# Nanobody variants against an AsnC family transcriptional regulator from Nitrososphaera

Target sequence: MIIVRKVIVLVNTSLGTDGHVAEELRKIEGVKEVYKVRGVYDILVKIEAPDPDKVKEIISSKLRKIDDIRSTITMVVTNDGISALA

Starting nanobody, numbered sequentially: QVQLVESGGGLVRTGGSLRLSCAASGSTSDILMTKWYRQAPGLQREWIATIFIPGLPVYASSVEGRFTGSRENEETVYLYLNNLEPEDTAVYYCEVYTQRSRESYWGQGTQVTVSS

The structures and outcomes below were computed and, though plausible, have not been checked by experiment.

## L32Y and R100K

The starting nanobody served as the working design. Its L32, in CDR1, rested against target L10, while R100, in CDR3, only grazed target V40. With tyrosine and lysine in their places, predicted affinity fell sharply. The mutant had no reliable binding pose. Lysine preserved the charge, so the bulky, hydroxyl-bearing tyrosine beside a hydrophobic residue was one possible cause.

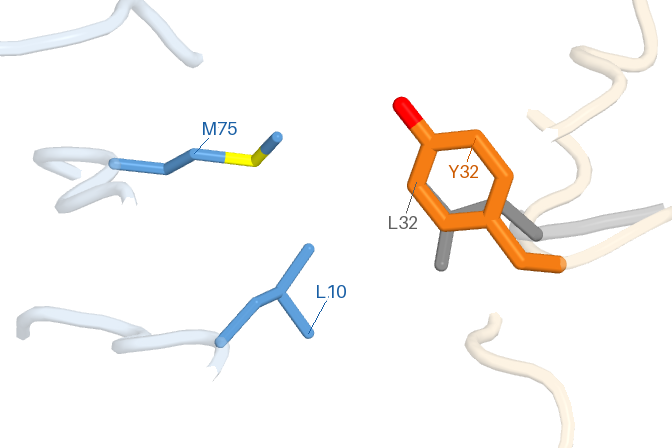
L32Y near target L10 and M75, with the old side chain gray, the new one orange and target residues blue. Dashes in these pictures mark polar contacts in a single prediction; some don't hold up in repeat predictions, and the text doesn't count them.

## V58S and Q99E

Binder V58, in CDR2, lay against target V77, and binder Q99, in CDR3, touched target V40 and hydrogen-bonded to its backbone. Replacing them with serine and glutamate brought a large fall in predicted affinity. No dependable pose emerged. Serine offers less nonpolar surface than valine, and glutamate adds a charge while losing the amide's ability to donate a hydrogen bond. Either could have mattered.

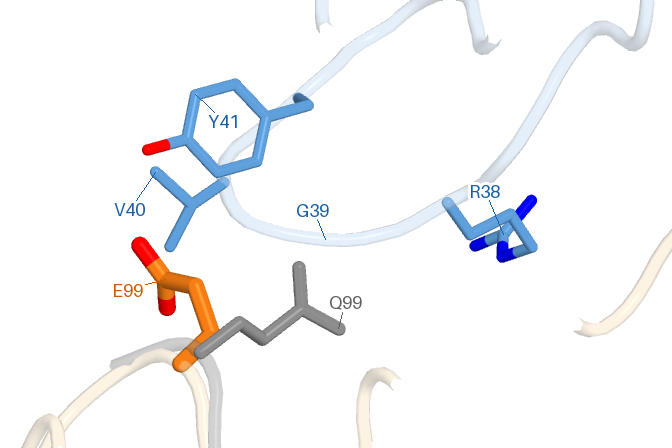
Q99E near target R38, G39, V40 and Y41, with the mutant overlaid on the earlier design's pose.

## L32K and L56A

This mutant put lysine at binder position 32, next to target L10, and alanine in place of L56, a CDR2 residue lying against target Y35 and K46. Predicted affinity fell, and the binder's placement became uncertain. A charge beside a leucine may have been costly, and alanine was perhaps too short to reach the partners of L56.

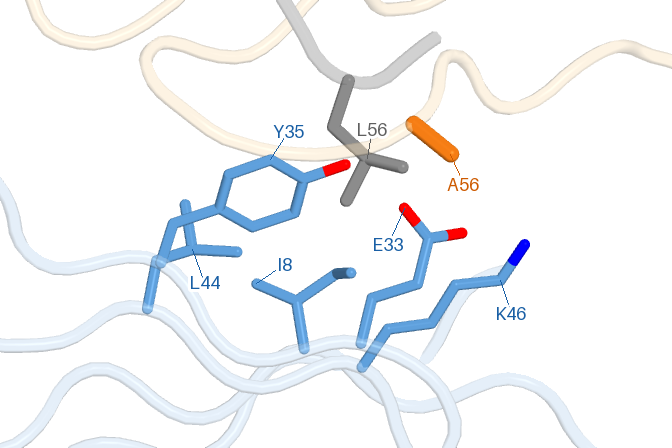
L56A near target I8, E33, Y35, L44 and K46, with the mutant superimposed on the earlier design's pose.

## T50V and Q99V

Valine replaced both binder T50, which met target I82 from CDR2, and Q99, the hydrogen-bond partner of target V40. The result was a fall in predicted affinity, with no trustworthy pose. Valine resembles threonine in shape, but neither new side chain could form a hydrogen bond. Extra hydrophobicity apparently did not make up for the lost polar groups.

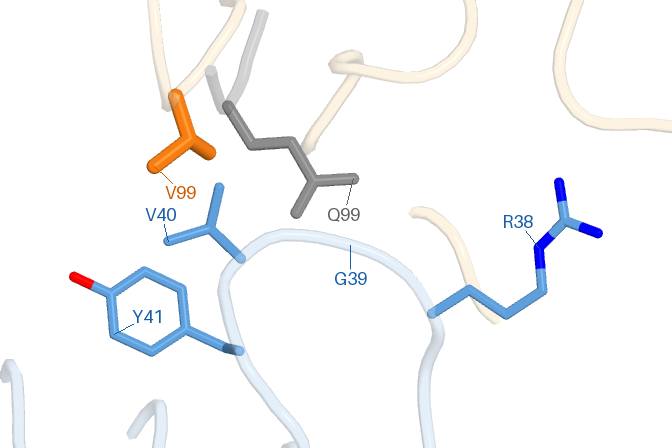
Q99V beside target R38, G39, V40 and Y41.

## L32I and L56Y

Binder L32, against target L10, became isoleucine, and L56, against target Y35 and K46, became tyrosine. Predicted affinity fell, leaving the docking unresolved. Both replacements kept substantial nonpolar surface, so shape was a likelier problem: isoleucine branches closer to the backbone, and tyrosine needs room for a rigid ring.

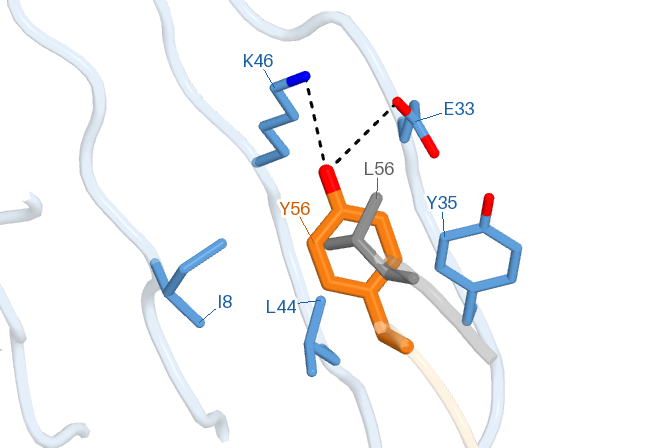
L56Y among target I8, E33, Y35, L44 and K46.

## F52Y and L56V

Binder F52, in CDR2, sat against target I8, L44 and I82, with L56 nearby on target Y35 and K46. Changing them to tyrosine and valine made predicted affinity fall steeply. The model could not settle on a pose. The added hydroxyl may have lacked space or a partner among those aliphatic side chains, while valine shortened the reach of position 56.

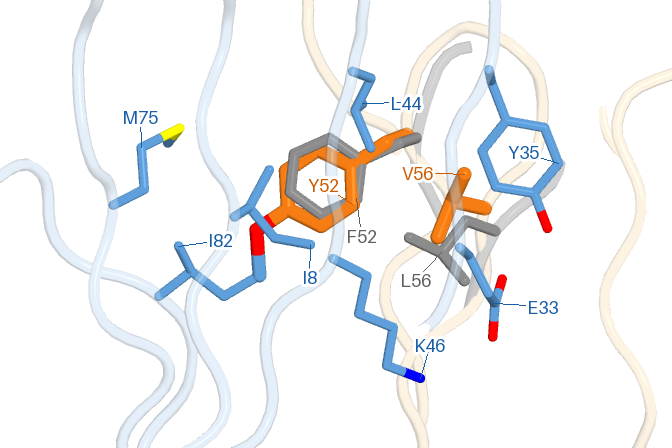
F52Y and L56V with target I8, E33, Y35, L44, K46, M75 and I82.

## L32F, P54G and R100Y

Phenylalanine replaced binder L32 at target L10, and tyrosine replaced R100 at the edge of target V40. Glycine replaced P54, a CDR2 residue touching target Y35, V37 and L44. Together they produced a fall in predicted affinity. Without a credible pose, the contacts offered no explanation, and no single replacement could be blamed.

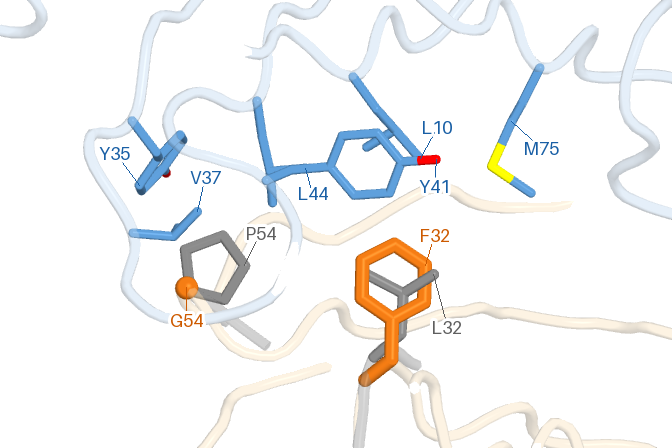
P54G and L32F near target L10, Y35, V37, Y41, L44 and M75.

## L32F and F52Y

Here phenylalanine at binder position 32, facing target L10, was paired with tyrosine in place of F52, which touched target I8, L44 and I82. Predicted affinity fell a long way, and the complex was poorly defined. Both mutants containing F52Y had now suffered large falls, suggesting that this hydrophobic patch disfavored a hydroxyl.

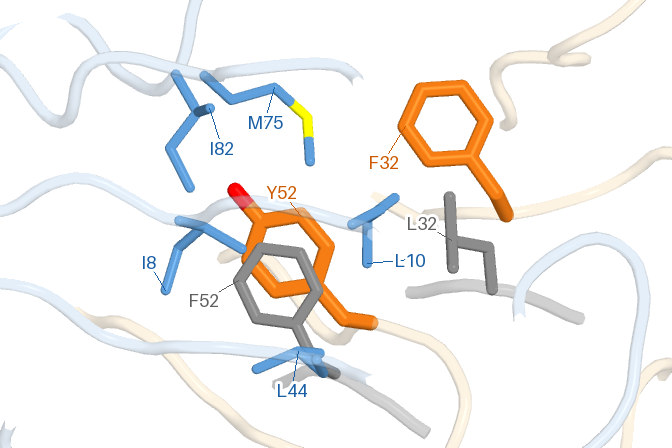
F52Y and L32F near target I8, L10, L44, M75 and I82.

## L32Q and T50S

Binder L32, on target L10, was changed to glutamine, and T50, on target I82, to serine. A large fall in predicted affinity followed, with no convincing pose. Both replacements plausibly weakened hydrophobic packing, one by introducing an amide and the other by removing a methyl group.

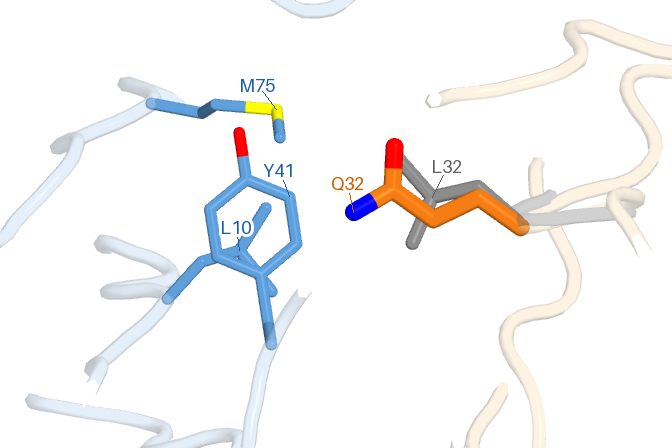
L32Q near target L10, Y41 and M75, with the mutant placed on the earlier design's pose.

## L32F, P57V and S101T

The replacement of binder L32, against target L10, by phenylalanine was combined with P57V in CDR2 and S101T in CDR3. Neither P57 nor S101 had a persistent target contact. Predicted affinity rose, and this mutant became the working design.

Binder F32 kept the contact with target L10 and also reached L44. Binder V57 brushed target K46, while T101 made no lasting contact. Elsewhere, binder L56 gained target I8, E33 and L44, and binder I53 lost target V37. The larger ring probably covered more hydrophobic surface, and removing the proline may have let CDR2 settle differently. Since L32F had also appeared in mutants whose predicted affinity fell, it could not take the credit alone.

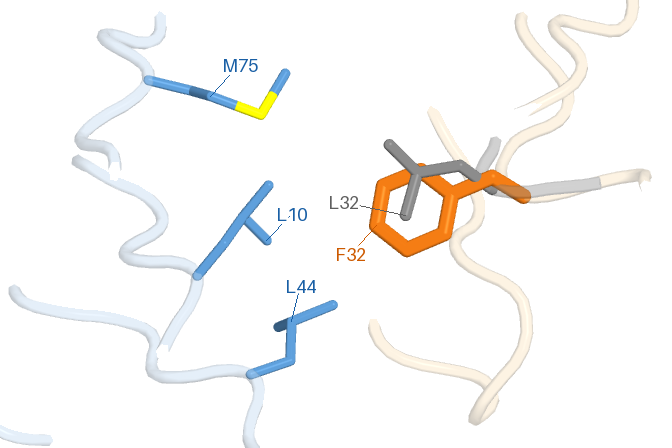
L32F beside target L10, L44 and M75.

## P54A and R100Y

In the new working design, binder P54 lay against target Y35, V37 and L44, and R100 skimmed target G39 and V40. With alanine and tyrosine at these positions, predicted affinity rose again, and both replacements were carried forward.

Binder Y100 now packed against target G39 and V40, whereas A54 retained only target Y35. Binder S61 gained a backbone hydrogen bond to target N79, and binder L56 lost target E33 and L44. A flat ring may have suited the exposed loop around glycine better than a flexible, charged arginine, although the replacements were not tested separately.

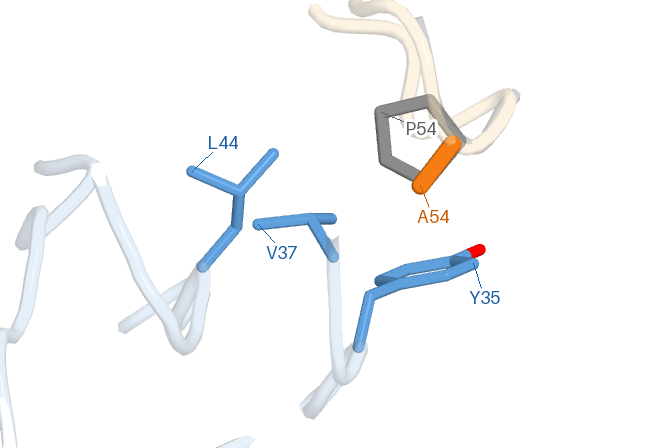
P54A near target Y35, V37 and L44.

## F32N, T50V and G55P

Binder F32, by now touching target L10, Y41 and L44, became asparagine. T50, on target I82, became valine, and G55, a CDR2 residue just brushing target Y35, became proline. Predicted affinity fell heavily, and no reliable pose remained. Losing the ring probably stripped away hydrophobic packing, while proline may have forbidden a backbone shape that glycine allowed.

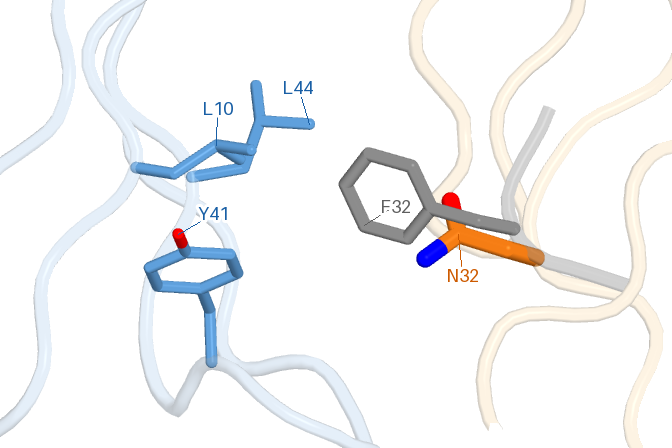
F32N beside target L10, Y41 and L44.

## G55L and L56F

Leucine replaced binder G55, at the fringe of target Y35, and phenylalanine replaced L56, which lay on target I8 and Y35. The fall in predicted affinity was large, and the binding arrangement was uncertain. Enlarging adjacent residues may have crowded CDR2. Like the tyrosine tried earlier, a ring at position 56 was possibly a poor fit.

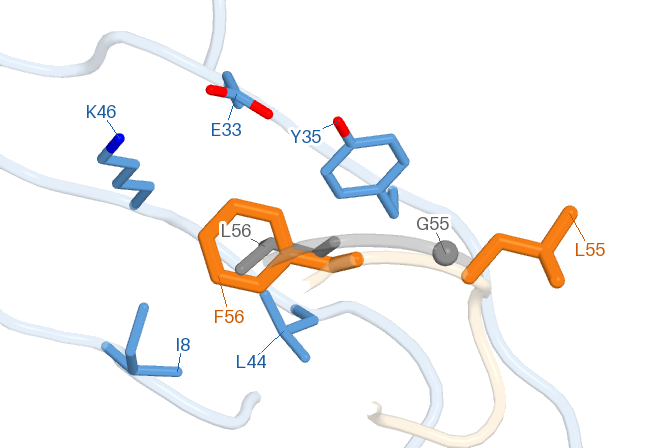
L56F and G55L near target I8, E33, Y35, L44 and K46.

## A54G and Y59G

Glycine replaced two CDR2 residues: A54, which rested on target Y35, and Y59, which made only glancing contact with target V77. Predicted affinity rose, making this mutant the working design.

Binder G54 only grazed target Y35 and V37, and G59 had no lasting contact, so direct packing did not explain the rise. However, framework residue W47 gained target I82, and binder L56 regained target L44. Added flexibility or space may have helped these neighbors seat themselves. The design now held L32F, P54G and R100Y, a combination that had made predicted affinity fall in the starting nanobody. Its effect evidently depended on the accompanying replacements.

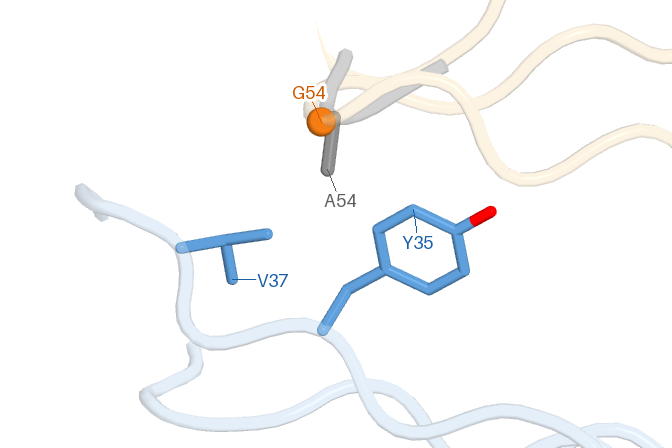
A54G near target Y35 and V37.

## F52L and Y100H

Binder F52, nestled against target I8, L44, M75 and I82, was changed to leucine, and Y100, against target G39 and V40, to histidine. Predicted affinity fell sharply, with no well-supported pose. Leucine may have underfilled the space occupied by the phenyl ring, and the smaller, more polar histidine may have covered the loop less well.

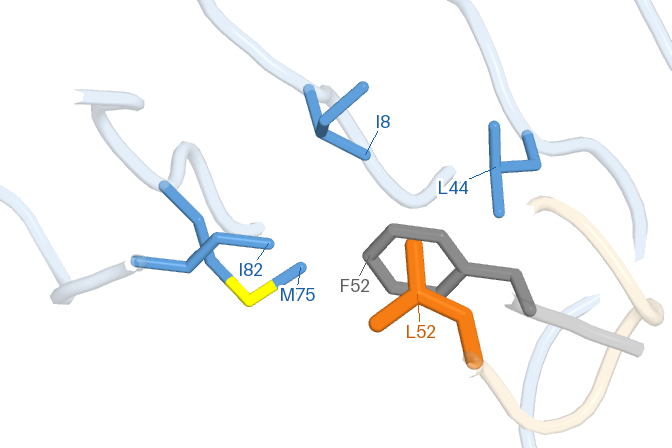
F52L among target I8, L44, M75 and I82.

## T50D and V57L

Aspartate replaced binder T50 at target I82, and leucine replaced V57, which lightly touched target K46. This pair caused a steep fall in predicted affinity and left the pose in doubt. A carboxylate against isoleucine was the likelier liability, because burying a charge without a partner is costly.

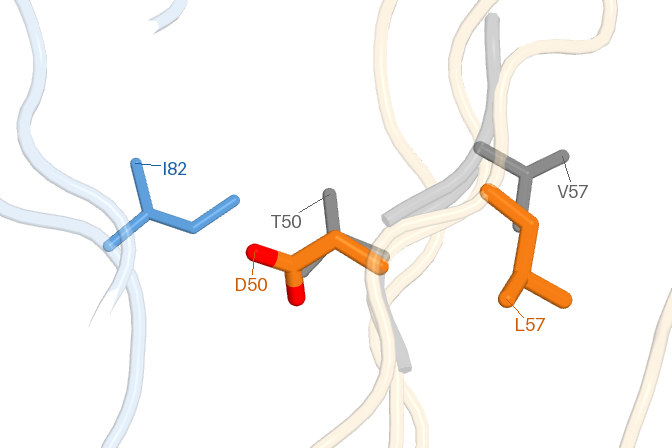
T50D and V57L with target I82, the mutant overlaid on the earlier design's pose.

## F32A and T50R

Binder F32, against target L10, Y41 and L44, was cut back to alanine, while T50, against target I82, became arginine. Predicted affinity fell greatly, and the model found no dependable placement. Alanine presumably left hydrophobic surface uncovered, and arginine brought bulk and charge to a position that had held a compact, neutral residue.

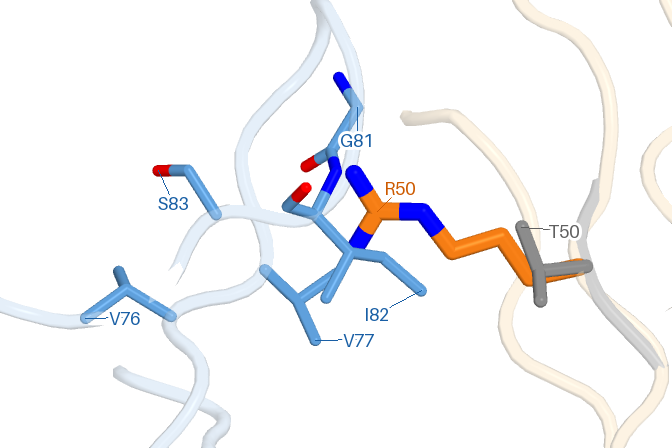
T50R near target V76, V77, G81, I82 and S83, with the mutant superimposed on the earlier design's pose.

## The resulting design and the target's preferences

The best design overall was the A54G and Y59G mutant, which differed from the start by L32F, P54G, P57V, Y59G, R100Y and S101T. Its predicted affinity was far higher than that of the starting nanobody, and its interface was modelled with confidence.

Final sequence: QVQLVESGGGLVRTGGSLRLSCAASGSTSDIFMTKWYRQAPGLQREWIATIFIGGLVVGASSVEGRFTGSRENEETVYLYLNNLEPEDTAVYYCEVYTQYTRESYWGQGTQVTVSS

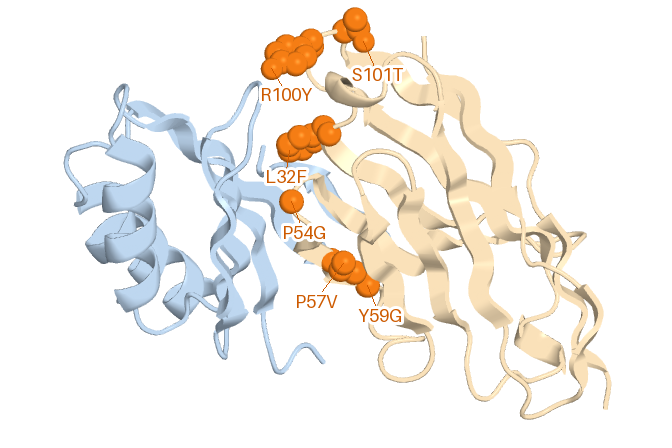
The whole final complex, with the target pale blue, the binder pale orange and side chains that differ from the start as orange spheres.

The predictions favored closely fitted nonpolar side chains over the target's strands. Binder F32 covered target L10, Y41 and L44, and binder F52 met target I8, L44, M75 and I82. Binder L56 lay against target I8, Y35, L44 and K46, with binder I53 on target V37. Binder W47, T50 and V58 all touched target I82, and W47 and V58 also reached target V77.

Around this core, the favored design kept specific polar contacts: a hydrogen bond from binder S61 to target N79, a salt bridge between binder E64 and target K6, and a hydrogen bond from binder Q99 to the backbone of target V40. Binder Y100 supplied a ring against target G39 and V40. Glycine at binder positions 54 and 59 and valine at 57 were favored in combination, perhaps for the way they let CDR2 sit.

Because replacements always came in groups, the warnings were tentative. The predictions argued against polar, charged or very small side chains at binder position 32, anything but phenylalanine among the residues tried at 52, and shorter or aromatic side chains at 56. They also favored leaving the compact, neutral T50, the flexible G55 and the hydrogen-bonding Q99 in place.